Engineer: A loop tyrosine, the second of an adjacent pair, stands out at this site on a protein-tyrosine-phosphatase from Swingsia samuiensis.

The target sequence is: MSSFLFVCTGNICRSPLAELAMRKEAEERQLELDIDSAAIGRWHLGYPPDPRARKVAAKHGIDASHLRARLVKREDFDRFDYILAMDNTHLVHLQEMQPSGSKAKVSLMLDHIPNWEGKEVEDPYYGPDSGFDVTWEQVSEACKNLANKTLGPVPSRK

The starting minibinder, 86 residues long, is: QYVSEDYLNALSISEQMIILMFEMHELVMKAIKNFDLSGKPEEVKKMEKYSDEALQILRENGMPEKVVESVKRQFERQIRYFASLQ

How do they meet?

Analyst: The binder's helices 2 and 4 flank that tyrosine, the target's Tyr126. Binder Arg73 and Arg77 form salt bridges with target Glu120 and Glu122, while binder Ile18 and Val67 rest against target His93 and Val92, respectively. All structures and binding changes here are computed, not measured.

Engineer: Taking each candidate against the best so far, the parent sequence, does the binder edit Phe82Tyr strengthen binding?

Analyst: No, predicted binding stays about the same. Phe82, in helix 4, only grazes the target's Tyr126. The added hydroxyl hydrogen-bonds to that residue's backbone, perhaps merely replacing a bond to water. The edit is not kept.

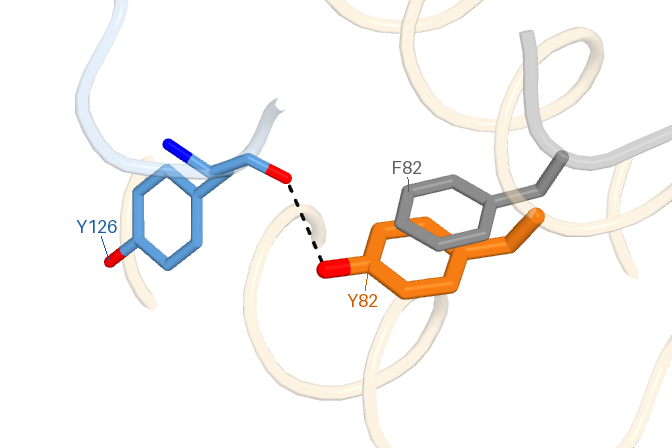
Phe82Tyr beside Tyr126, with the old side chain gray, the new one orange and target residues blue. In every panel, a dashed line is a polar contact in that particular model; the discussion ignores those that don't recur across predictions.

Engineer: Following Glu23Val, how does the binder compare?

Analyst: It is predicted to bind better and becomes the parent sequence. Neither side chain at this helix 2 position holds a contact with the target, so the effect is probably indirect. The binder shifts, bringing Ile18 against the target's Trp43 and breaking Ser14's hydrogen bond to target Glu96.

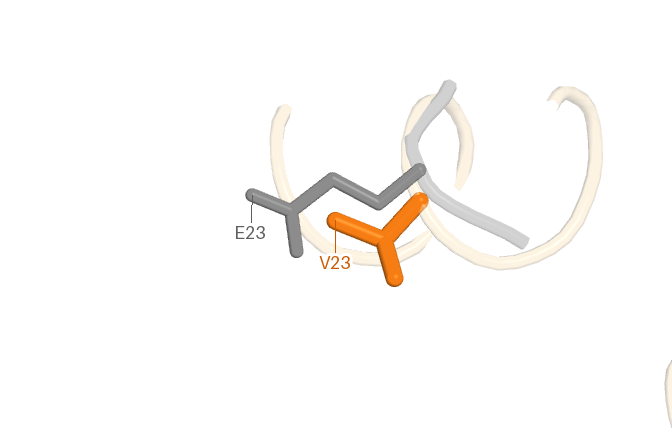
Glu23Val, with no target residue near enough to draw.

Engineer: What does Phe22Tyr/Gln74Tyr/Arg77His do to the complex?

Analyst: It weakens it greatly in the model, leaving no reliable placement. In the parent sequence, Phe22 lies against the target's Trp43, Gln74 brushes target Asp123, and Arg77 pairs with Glu122. A short, mostly neutral histidine would struggle to replace that pairing, but any of the edits could be responsible.

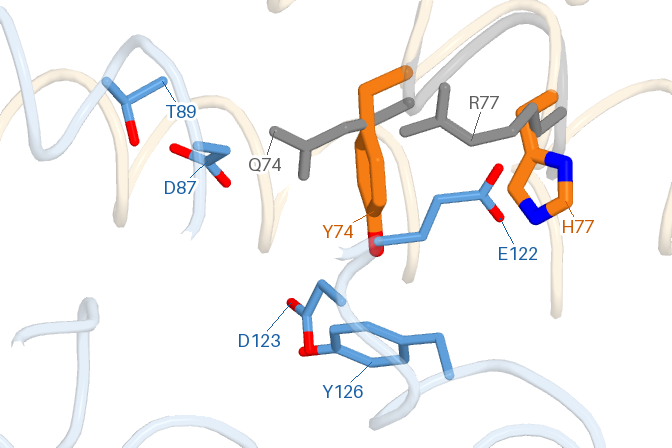
Gln74Tyr and Arg77His laid onto the earlier pose, near target Asp87, Thr89, Glu122, Asp123 and Tyr126.

Engineer: Explain how Arg73Lys/Arg77Tyr/Phe82Met changes binding.

Analyst: It severely erodes predicted binding, and the docking is again uncertain. Both salt bridges from helix 4 are at stake: lysine shortens the reach toward the target's Glu120, and tyrosine offers Glu122 no charge. Phe82 has little contact to lose, though the effects cannot be separated.

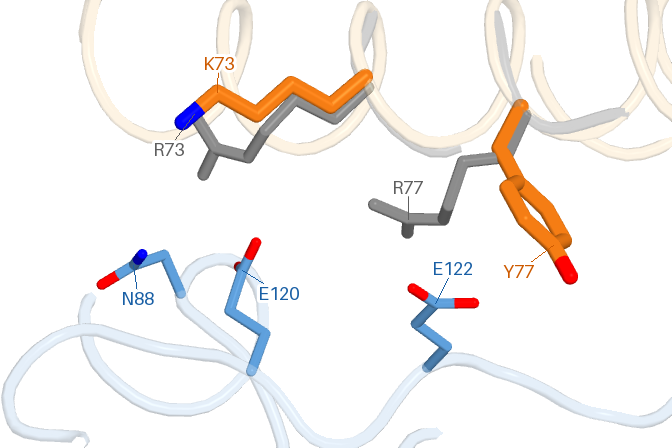
Arg77Tyr and Arg73Lys laid onto the earlier pose, near target Asn88, Glu120 and Glu122.

Engineer: Does the Lys66Glu variant bind more tightly or more loosely?

Analyst: Far more loosely, the model says, with no trustworthy pose. Lys66, early in helix 4, lies against the target's Asn88 and Val92. Glutamate has a shorter nonpolar stem and reverses the charge near an acidic surface, either of which might explain it.

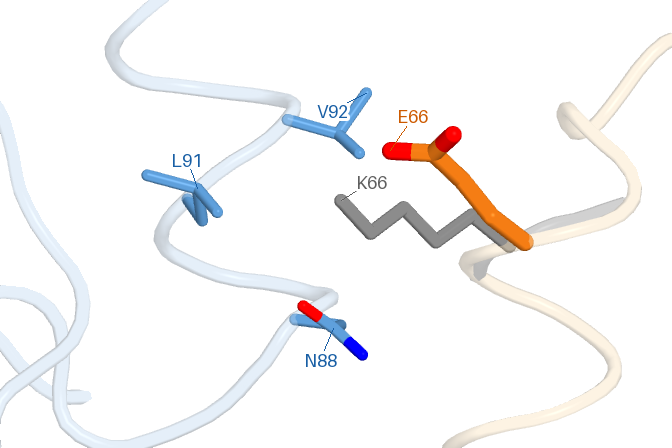
Lys66Glu near target Asn88, Leu91 and Val92.

Engineer: Does Ser14Phe/Ile19Val/Tyr81His strengthen binding?

Analyst: No, predicted binding gets much weaker. Ser14 only skims the target's His93, whereas phenylalanine presses on Val92 and Glu96, possibly crowding them. The smaller Val19 loses isoleucine's contact with Trp43, while His81 still meets target Pro128. The added packing evidently does not compensate.

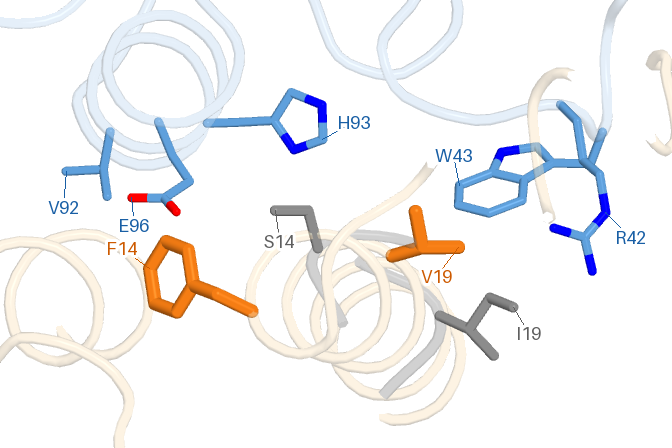
Ser14Phe and Ile19Val near target Arg42, Trp43, Val92, His93 and Glu96.

Engineer: How does Glu15Asn/Gln74Lys compare with the parent sequence?

Analyst: It is expected to bind worse. Position 15, in helix 2, trades a salt bridge with the target's Arg42 for contact with His93. Lys74 turns a faint contact with Asp123 into a salt bridge, but approaches the target's positive Arg14. Repulsion may offset that gain, and the binder also shifts, taking Ile18 off Trp43.

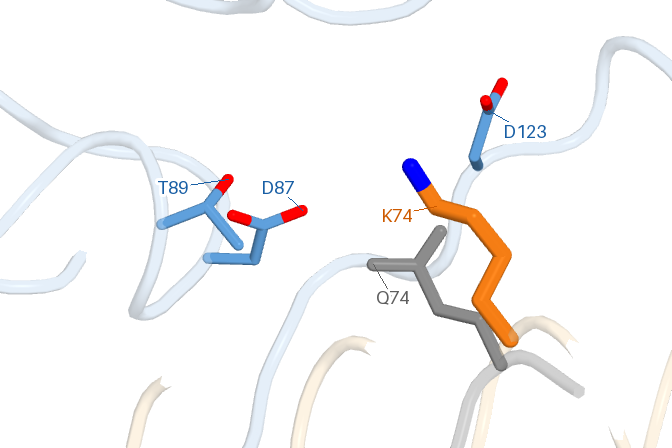
Gln74Lys near target Asp87, Thr89 and Asp123.

Engineer: What does Met29Trp/Arg77Asn do to the strength of the complex?

Analyst: The prediction is a large weakening. Tryptophan contacts the target's Tyr126, as methionine does, but Asn77 reduces the Glu122 salt bridge to a hydrogen bond. Binder Pro64 and Lys66 also leave Val92. Added bulk, lost charge or both could be to blame.

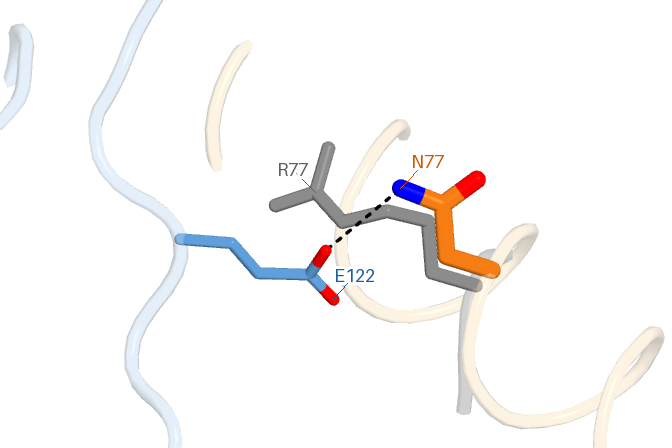
Arg77Asn facing target Glu122.

Engineer: Briefly, how does Glu26Gln/Arg77Lys change binding?

Analyst: It sharply erodes computed binding. Gln26 preserves glutamate's packing and hydrogen bond with the target's Tyr126, and Lys77 preserves the salt bridge with Glu122. The contacts do not explain this loss.

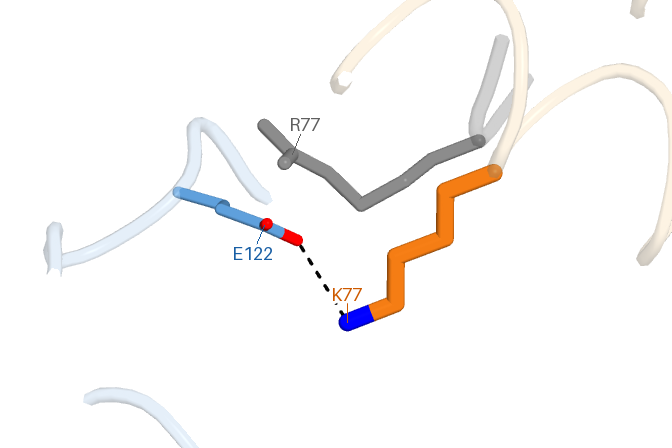
Arg77Lys facing target Glu122.

Engineer: Is binding tighter or looser with Arg77Leu alone?

Analyst: Looser, by prediction. Leucine still rests on the target's Glu122 but cannot form the salt bridge. This isolates position 77 and suggests that arginine matters. Since the lysine candidate also falls behind, arginine's reach and broad hydrogen-bonding head may count as well as its charge.

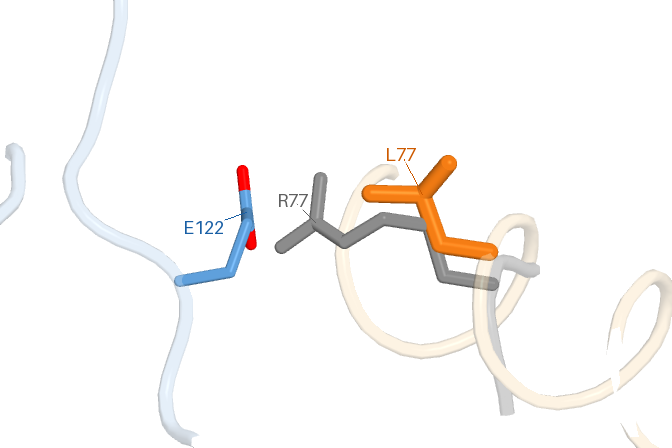
Arg77Leu beside target Glu122.

Engineer: Does Ile18Leu/Phe22Glu strengthen binding?

Analyst: Yes, greatly in the model, and this becomes the parent sequence. Leu18 keeps isoleucine's contacts with the target's Ile40 and His93 but leaves Trp43, while Glu22 takes over phenylalanine's packing on Trp43. The binder shifts: Ser12 and the Ser14 backbone hydrogen-bond to Glu96, while Glu15 loses Arg42 and Glu26 loses its bond to Tyr126. The new seating may explain the gain, but neither edit can be credited alone.

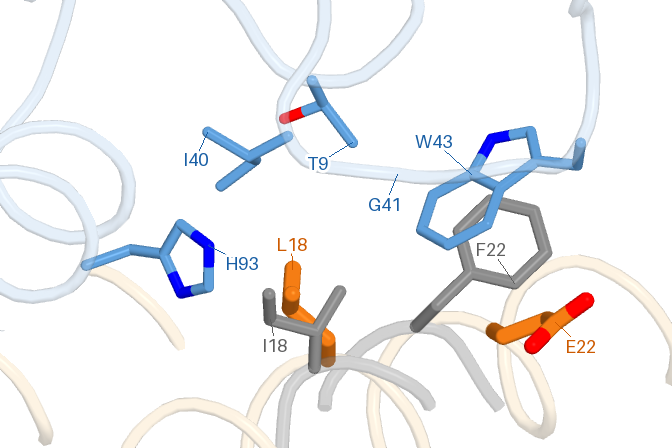
Ile18Leu and Phe22Glu near target Thr9, Ile40, Gly41, Trp43 and His93.

Engineer: Following Tyr81Val, how does the binder compare?

Analyst: Its predicted binding is worse. Both side chains meet the target's Tyr126, but valine offers less surface than a ring. Further back along helix 4, Ser70 and Gln74 lose hydrogen bonds to target Asn88 and Asp123, respectively, so tyrosine may help seat the whole helix.

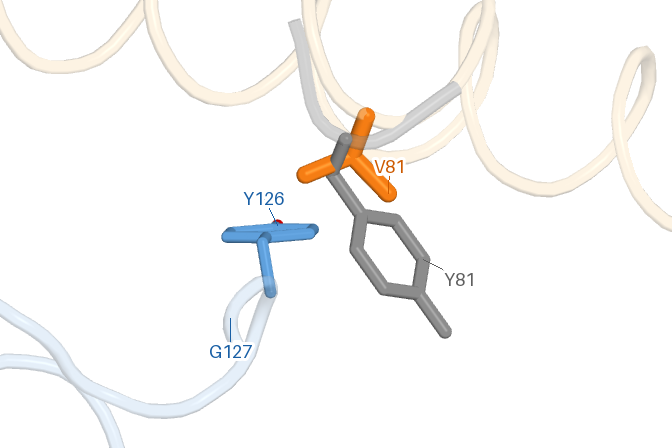
Tyr81Val beside target Tyr126 and Gly127.

Engineer: What does Val71Ser/Tyr81His do to the complex?

Analyst: It weakens the modelled complex considerably. Ser71 loses valine's slight touch on the target's Thr89, and His81 holds no lasting contact where tyrosine meets Tyr126. The pose moves, and binder His25 leaves Trp43. That fits a preference for the larger ring at 81, although Val71Ser may contribute.

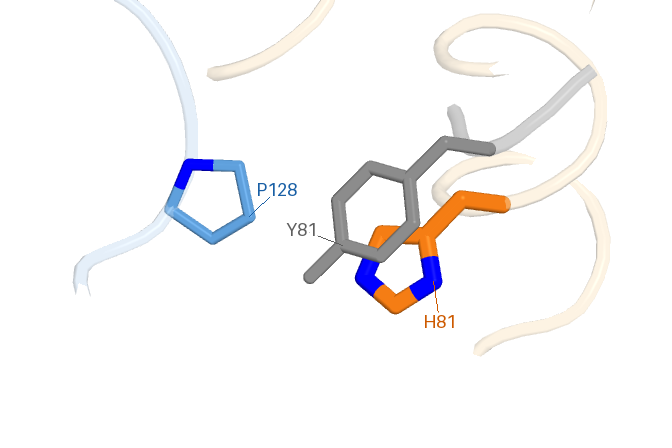
Tyr81His near target Pro128, with the old binder laid onto the new pose.

Engineer: Explain how Glu26Met/Pro64Glu changes binding.

Analyst: It leaves predicted binding about as is. In the current pose, neither glutamate nor methionine at 26 engages the target. Glu64, in the loop before helix 4, just reaches the target's Val92, where proline has no stable contact. The parent sequence stays.

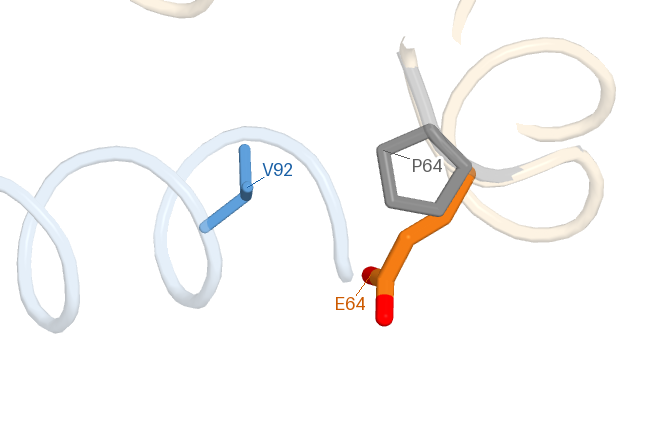
Pro64Glu near target Val92.

Engineer: Is Glu26Met by itself tighter or looser?

Analyst: Neither; it is expected to bind about as well and is not kept. Position 26 again makes no lasting contact, and binder Ser70's bond to target Asn88 disappears without evident cost. This suggests that Pro64Glu is roughly neutral too.

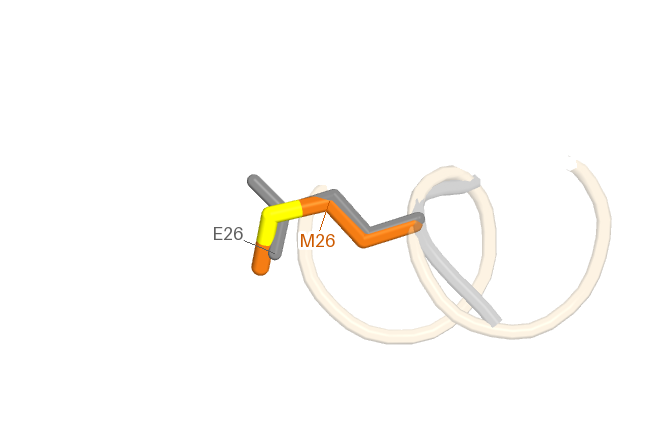
Glu26Met, with no target residue within drawing range.

Engineer: Does Ile13Leu/Leu18Ile/Met29Glu strengthen binding?

Analyst: Yes, predicted binding improves, and all three edits are kept. Position 13 still only grazes the target's Glu96, and the restored Ile18 contacts Ile40 and His93, as leucine does. Glu29 gives up most of methionine's packing on Tyr125 and Tyr126, while binder Ser14 gains target Val92 and His25 loses a hydrogen bond to Tyr126. These contacts offer no clear explanation.

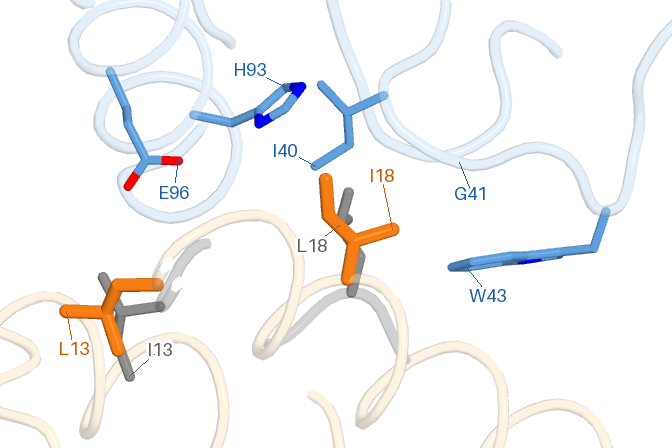
Leu18Ile and Ile13Leu near target Ile40, Gly41, Trp43, His93 and Glu96.

Engineer: Which design is best overall?

Analyst: That last candidate, carrying Ile13Leu/Phe22Glu/Glu23Val/Met29Glu relative to the start. It is predicted to bind far better than the starting binder, with a confidently modelled interface.

Its sequence is: QYVSEDYLNALSLSEQMIILMEVMHELVEKAIKNFDLSGKPEEVKKMEKYSDEALQILRENGMPEKVVESVKRQFERQIRYFASLQ

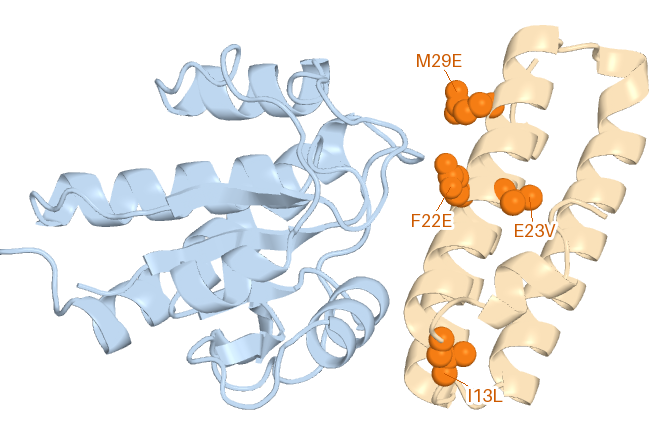
The final complex, with the target pale blue, the binder pale orange and side chains that differ from the start as orange spheres.

Engineer: So what does this target want from a binder?

Analyst: The predictions favor a helix 4 that complements the target's acidic loop, with Arg73 facing Glu120, Arg77 facing Glu122 and neutral Gln74 bonding to Asp123. They also favor a large ring, Tyr81, against Tyr126. On helix 2, the best design has an aliphatic residue at 18 against the target's Ile40 and His93, with Glu22 and His25 on Trp43. Small, polar Ser12 and Ser14 bond to target Glu96, while nonpolar Met17, Met21, Met63 and Val67 cover the Thr89 and Val92 patch. Valine is preferred to glutamate at 23, despite making no steady contact.

The predictions argue against glutamate at 66, shrinking Tyr81 or replacing Arg77. Bulk at 14 and lysine at 74 are also suspect, though they appear only alongside other edits.